# Mutational analysis of a minibinder against an ABM domain-containing protein

The target is an ABM domain-containing protein from Nitrospinota.

Target sequence: MPIIMTARYQVRPQAVDRCKQAIKNLVEYVKENEKGTLYYIANQEILNPYAFLHMMIFQDEVALTMHRSSEAAERFVSVIYPAAIDPLEFKEYNEIGHNFNFGRQ

Starting binder sequence: EEPISVSKFIQSSKSEKSKEAYEFVIKTLEKKGLKEVSLKEIYEIGKDYKKEKGVAFSIRLTKDGKLEINPL

Predicted structure:
């Protein structure tokens, strides 16, 4: 059963560039190494450039666990968590529908 | 914002980082005598945690209505 999840957080203004690089590195790692991560998009808000939203789809709990325990995730945490001004918020969702051609077995 | 019952708070993993964040949140709520909390109050606890530990924690709102502390 796929896991649909978001991560939302805001960082200190002086950390934005460092955080964006860490985000790029994480997403690139996911693209190259995590076949069980079916969808990953990381976004910066237009009107609040210190705020970020990641939208993710994991194939199952095993895929999510592999992602969260990876060295790439640890490197991301080491940059983002000191920079974040508030708790990072992860939420799960039930899918209502999509128009993407993903999740093929 | 809708309050979240303290009985729905769970520790994500057995790691020391997860335990440390979870215990900080629970002890803070116990000191205040709170049985329910808003997300705003959890965010204020997060600011206190960051002031003390130098890092943020994270929260995960699960499908079954529980709140995990520091799921990474």
């Amino acid at each position: 059963m796929p896991i649909i999840m978001t991560a939302r957080y805001q960082v200190r203004p002086q950390a934005v560039d460092r955080c964006k690089q860490a985000i790029k590195n994480l997403v690139e790692y996911v693209k190259e190494n995590e076949k069980g991560t079916l969808y990953y998009i990381a976004n910066q808000e237009i009107l609040n450039p210190y705020a970020f939203l990641h939208m993710m789809i994991f194939q199952d709990e095993v895929a999510l666990t592999m992602h969260r325990s990876s060295e790439a995730a640890e490197r991301f945490v080491s940059v983002i968590y000191p920079a974040a001004i508030d708790p990072l918020e992860f939420k799960e969702y039930n899918e209502i529908g999509h128009n993407f051609n993903f999740g093929r077995q | 914002e809708e309050p979240i019952s303290v009985s729905k708070f769970i520790q994500s993993s057995k790691s020391e980082k997860s335990k440390e964040a979870y215990e900080f949140v629970i002890k803070t709520l116990e000191k205040k005598g709170l049985k329910e909390v808003s997300l705003k109050e959890i965010y204020e606890i997060g600011k206190d945690y960051k002031k003390e530990k130098g890092v943020a924690f994270s929260i995960r709102l699960t499908k079954d209505g529980k709140l995990e502390i520091n799921p990474l």

All structures and effects on binding are computed rather than measured, and reflect how a structure prediction model judges each interface.

## 1. F57L and R60K

Mutating the starting binder from F to L at position 57 and R to K at position 60 is predicted to impair binding severely. Originally, binder F57 rests on target P87 and forms a backbone hydrogen bond with L88, while binder R60 lies against target M5 and F90 and forms salt bridges with E61 and E92. The variant cannot be placed reliably on the target, and neither mutation can be blamed alone. The starting sequence remains the working design.

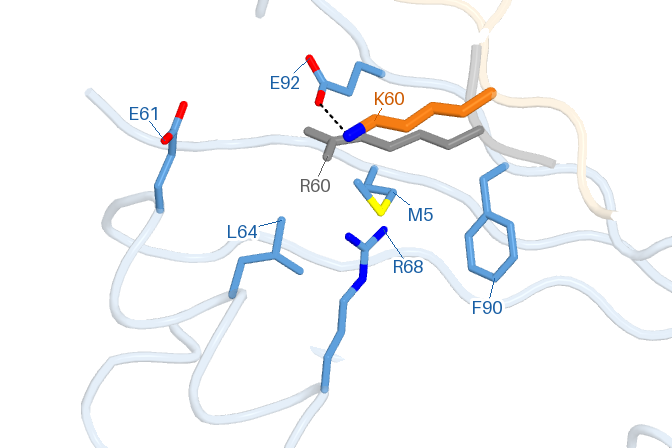
R to K at position 60 near target M5, E61, F90 and E92, with the old side chain gray, the new one orange and target residues blue. These views use one predicted model apiece and draw its polar contacts as dashes; the discussion ignores those that don't recur across predictions.

## 2. K50Y

A single mutation, K to Y at position 50, greatly impairs predicted binding. K50, in the binder's second helix, hydrogen bonds to the backbone of target P82 and A84, although it sits near the like charge of target R12. No dependable complex emerges with tyrosine, whose rigid ring may be too bulky here.

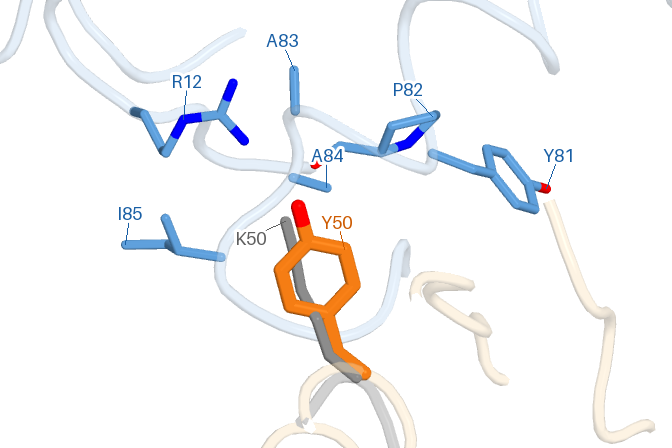
K to Y at position 50, overlaid on the earlier pose beside target R12, P82 and A84.

## 3. Y43K and K50I

Together, Y to K at position 43 and K to I at position 50 are predicted to improve binding. Binder K43 keeps the tyrosine's contacts with target D86 and P87 but loses its hydrogen bond to E89. Binder I50 settles against target I85 and D86, removing a positive charge from beside R12.

Elsewhere, binder K47 gains a salt bridge to target D86, binder S12 a hydrogen bond to target R68, and binder A56 packing against target Y81. Better charge matching and nonpolar contact may both contribute, and both mutations enter the working design.

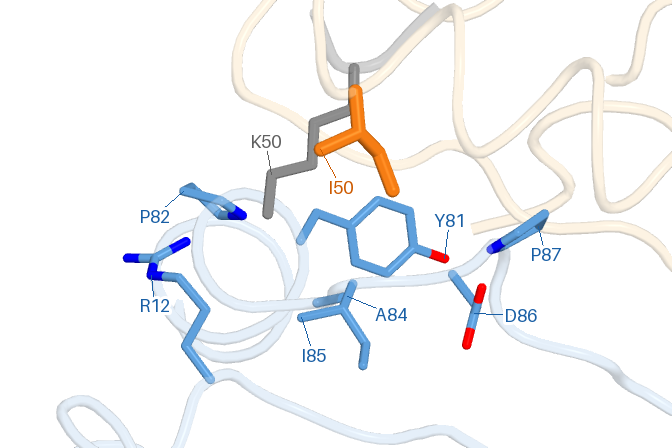
K to I at position 50, with target R12, I85 and D86.

## 4. P71V

Predicted binding is essentially unchanged by P to V at position 71. The binder loop trades a backbone hydrogen bond to target R68 for glancing contact with V77 and Y81, and binder S12 and L72 also lose touch with that arginine. The mutation is set aside.

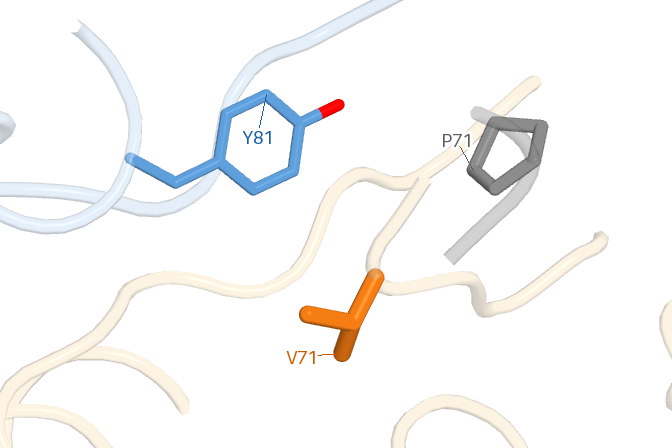
P to V at position 71 near target Y81, with the old binder overlaid on the new pose.

## 5. K47F and F57V

The variant carrying K to F at position 47 and F to V at position 57 is predicted to bind far worse. Phenylalanine cannot reproduce the salt bridge from binder K47 to target D86, and valine offers target P87 less surface than the original ring. Either loss could matter, but there is no trustworthy bound structure to inspect.

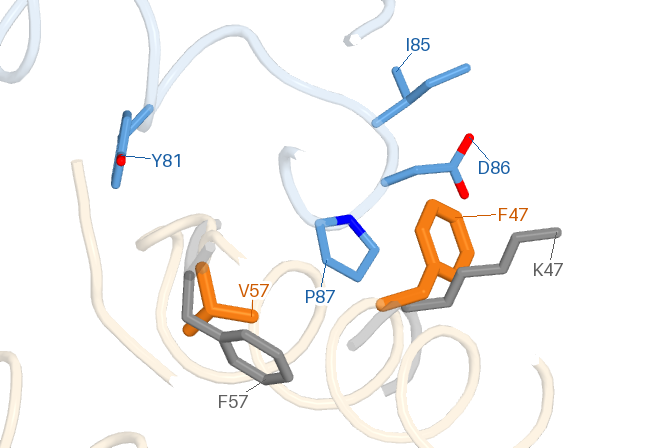
K to F at position 47 and F to V at position 57, overlaid on the earlier pose near target D86 and P87.

## 6. G46I and F57S

Combining G to I at position 46 with F to S at position 57 sharply impairs predicted binding. Binder G46 only grazes target P87, the proline against which binder F57 lies. The variant's placement is uncertain, but isoleucine plausibly crowds this spot while serine strips away its nonpolar cover.

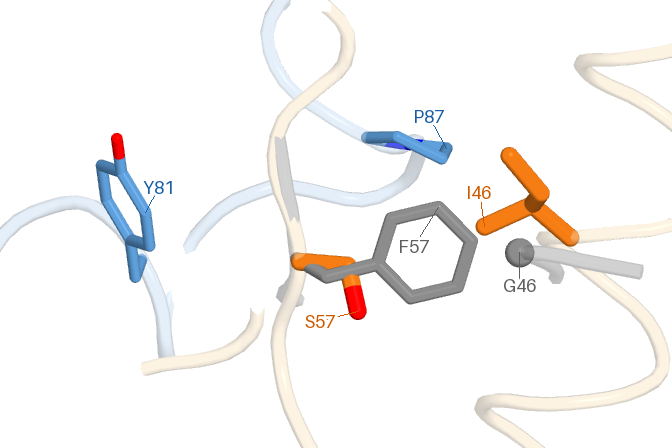
G to I at position 46 and F to S at position 57, with target Y81 and P87.

## 7. K47H and L72R

A large predicted impairment follows K to H at position 47 and L to R at position 72. In the working design, K47 pairs with target D86, and binder L72 leans on target R68 and V77. Mostly neutral histidine is probably a poor partner for aspartate, though without a credible complex its effect cannot be told from the arginine's.

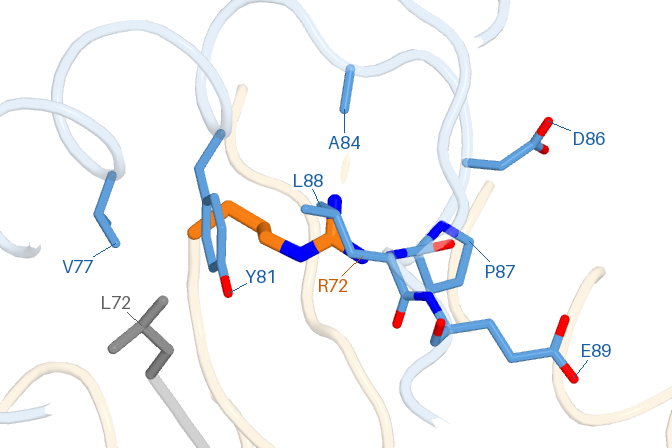
L to R at position 72, overlaid on the earlier pose, with target V77, Y81 and D86.

## 8. L61K and E68L

Introducing L to K at position 61 and E to L at position 68 is predicted to impair binding heavily. L61, on the binder's first strand, lightly touches target F90 and E92, while E68, on its second, forms a salt bridge with target R68. The variant finds no convincing position, perhaps because it removes that charge pair, puts a charge near target F90, or both.

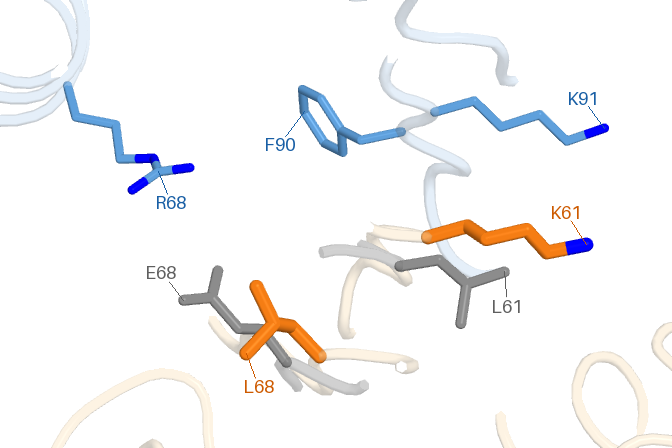
L to K at position 61 and E to L at position 68, with target R68, F90 and K91.

## 9. I59Y

Predicted binding improves with I to Y at position 59. This binder residue pairs with the target's strand through backbone hydrogen bonds to L88 and F90. Tyrosine preserves those bonds and the contact with target E89, while adding packing against P87 and L88 and a hydrogen bond to E89. A ring with a polar tip appears to suit this partly nonpolar, partly acidic surface, and Y59 is carried forward.

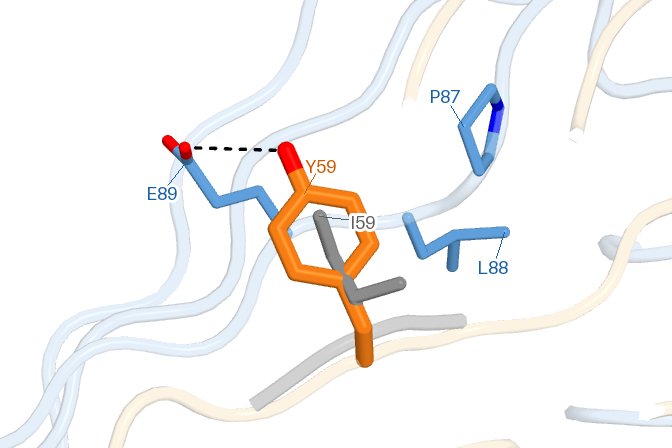
I to Y at position 59, with target P87, L88 and E89.

## 10. G46V

On its own, G to V at position 46 is predicted to impair binding drastically. Glycine's faint contact with target P87 gives way to a complex that cannot be modelled with confidence. Taken with the isoleucine in variant 6, this suggests that a branched side chain has no room here, whether against the target or within the binder's own fold.

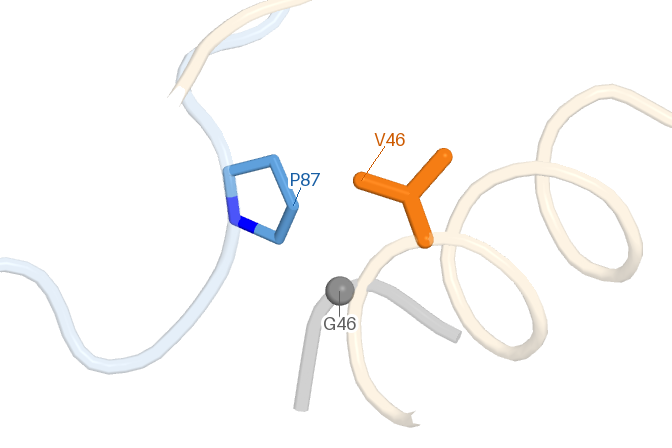
G to V at position 46 beside target P87.

## 11. A56F

With A to F at position 56, predicted binding deteriorates markedly. Binder A56 both nestles against target Y81 and shares a backbone hydrogen bond with it. So close an approach probably cannot accommodate a phenyl ring, although the variant yields no reliable structure to confirm this.

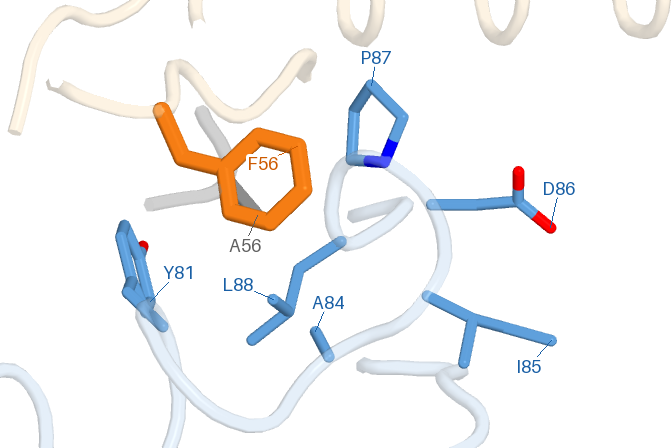
A to F at position 56, with target Y81, A84 and L88.

## 12. K17M

Changing K to M at position 17 leaves predicted binding about where it was. K17, in the binder's first helix, has no stable target partner, whereas methionine reaches target V77 and Y81, and binder L72 gains contact with target A73. The contacts do not explain the lack of benefit, and K17 stays.

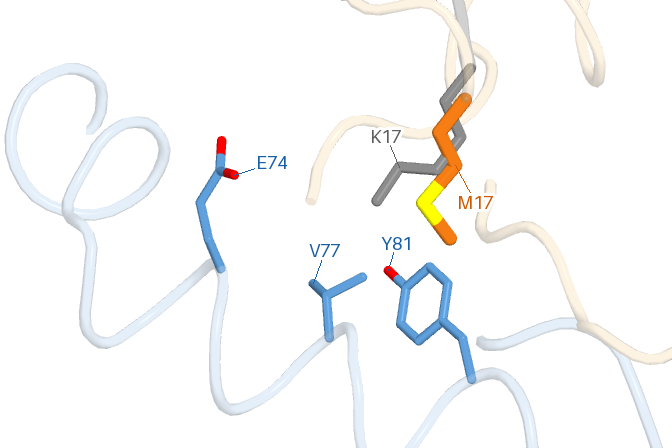
K to M at position 17, with target E74, V77 and Y81.

## 13. I42R and L72K

Pairing I to R at position 42 with L to K at position 72 has no appreciable predicted effect on binding. Binder position 42 exchanges a marginal contact with target P87 for a salt bridge to E89. Binder K72 still meets target V77 and hydrogen bonds to the R68 backbone, but loses leucine's packing against R68 and F76. Polar gains may offset nonpolar losses, and neither mutation is kept.

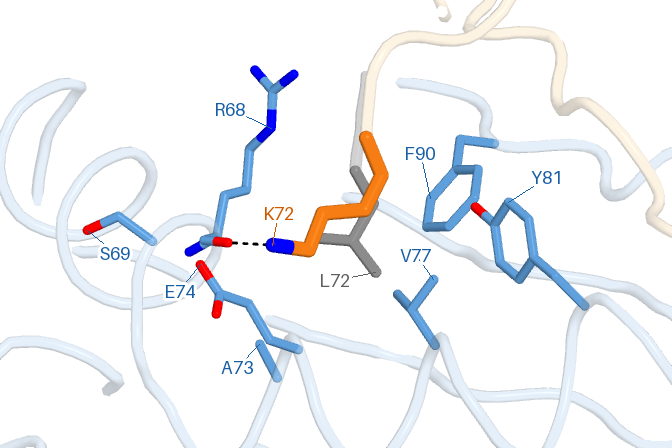
L to K at position 72, with target R68, A73 and V77.

## 14. V55Y and P71V

The mutations V to Y at position 55 and P to V at position 71 are together predicted to improve binding. Binder V55 contacts target P82, whereas tyrosine spans both Y81 and P82. Binder V71 also lies against target Y81, replacing proline's backbone hydrogen bond to R68. Since V71 alone is neutral in an earlier background, the gain may come from Y55 or from the pair covering the target's ring together. Both join the working design.

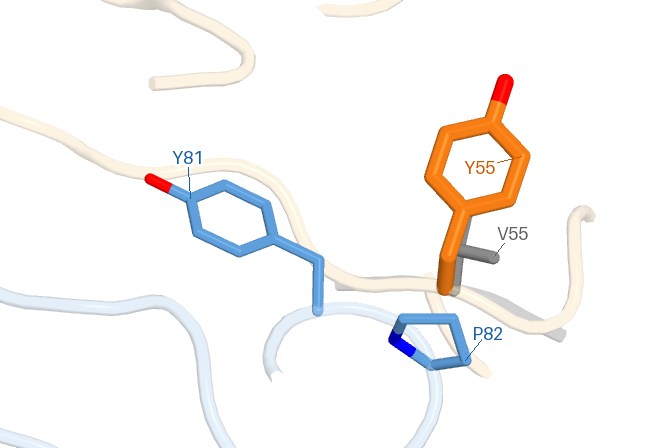
V to Y at position 55 beside target Y81 and P82.

## 15. Y59I

Reverting Y to I at position 59 impairs predicted binding. The backbone pairing with target L88 and F90 survives, but the packing against P87 and L88 and the hydrogen bond to E89 disappear. A salt bridge gained between binder R60 and target E61 does not compensate, supporting the view that the tyrosine side chain itself matters.

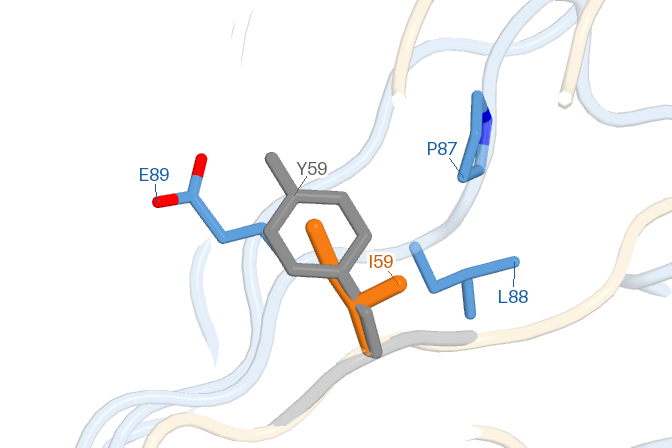
Y to I at position 59, with target P87, L88 and E89.

## 16. L61W and K63H

Mutating L to W at position 61 and K to H at position 63 is predicted to impair binding substantially. Binder L61 now makes backbone hydrogen bonds with target F90 and E92 and rests against K91, whereas tryptophan merely brushes F90 and E92. Binder position 63 is peripheral with either residue, and binder S12 loses its bond to target R68. Disrupted strand pairing is the likelier cause, though the tryptophan is not tested alone.

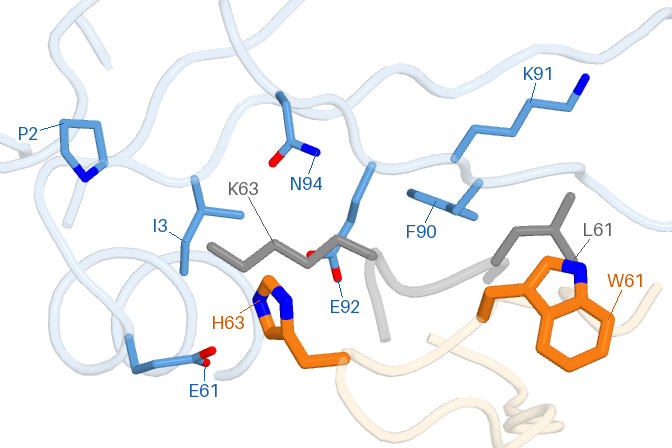
L to W at position 61 and K to H at position 63, with target F90, K91, E92 and N94.

## 17. Y59I and L72I

When Y to I at position 59 is accompanied by L to I at position 72, predicted binding is impaired. Binder I59 forfeits the same contacts as in variant 15, which may be explanation enough. Binder I72 keeps target V77 but shifts from R68 to E74, while binder S12 and K43 lose their links to target R68 and D86, respectively. The working design retains Y59 and L72.

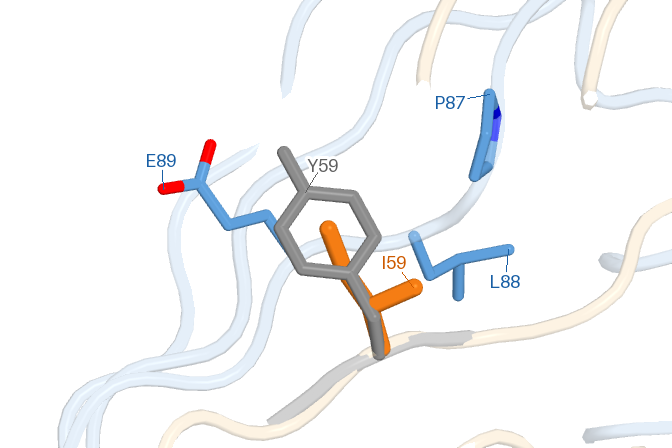
Y to I at position 59 in the double mutant, with target P87, L88 and E89.

## 18. N70F

The mutation N to F at position 70 is predicted to improve binding. Asparagine, on the binder's second strand, scarcely reaches target R68, but phenylalanine lies against both R68 and F90. An aromatic ring suits an arginine's long side chain and a neighbouring phenyl group, which apparently outweighs losing binder S12's hydrogen bond to target R68 and binder Y59's packing against target L88. F70 is adopted.

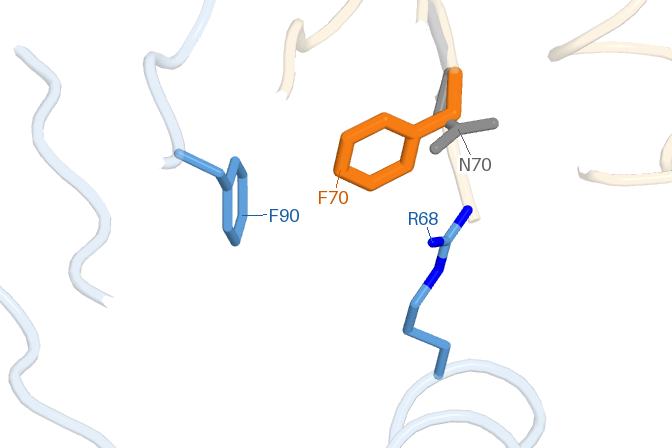
N to F at position 70, with target R68 and F90.

## 19. I50L

Exchanging I to L at position 50 impairs predicted binding. Leucine maintains contact with target I85 but not D86, and binder A56 no longer packs against target Y81. Since leucine matches isoleucine in size and tyrosine also fares poorly here, shape seems to count beyond hydrophobicity alone. I50 stays.

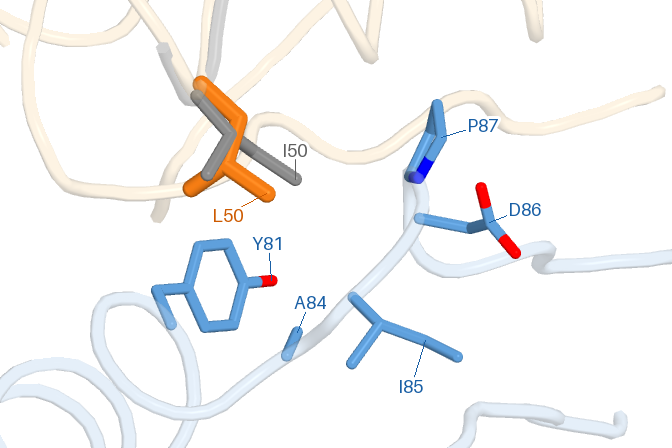
I to L at position 50, with target Y81, I85 and D86.

## The final design and what the target favors

The best design is variant 18, which is predicted to bind far better than the start. It carries the new residues K43, I50, Y55, Y59, F70 and V71, and its interface is modelled with confidence.

Final sequence: EEPISVSKFIQSSKSEKSKEAYEFVIKTLEKKGLKEVSLKEIKEIGKDYIKEKGYAFSYRLTKDGKLEIFVL

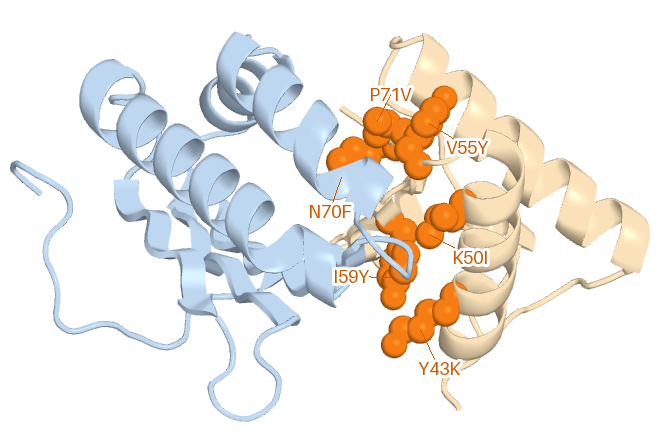
The final complex, with the target pale blue, the binder pale orange and side chains that differ from the start shown as orange spheres.

The predictions favor a binder whose backbone, at positions 57, 59 and 61, pairs with the target strand from L88 to E92. Along it, tyrosine is preferred to isoleucine at position 59, where it covers target P87 and hydrogen bonds to E89. Binder F57, R60 and L61 are best retained, although their replacements are only examined in double mutants.

Around this strand, the predictions favor well-fitted nonpolar and aromatic side chains: isoleucine at binder position 50 against target I85 and D86, phenylalanine at 70 against target R68 and F90, and tyrosine at 55 together with valine at 71 around target Y81. Salt bridges from binder K47, R60 and E68 to target D86, E92 and R68, respectively, complete the interface, though their separate contributions are unresolved.

The predictions disfavor added bulk at binder G46 and A56, and tyrosine or leucine at position 50. Extra contacts do not guarantee a gain, as those made by binder M17, or by R42 with K72, leave predicted binding about the same.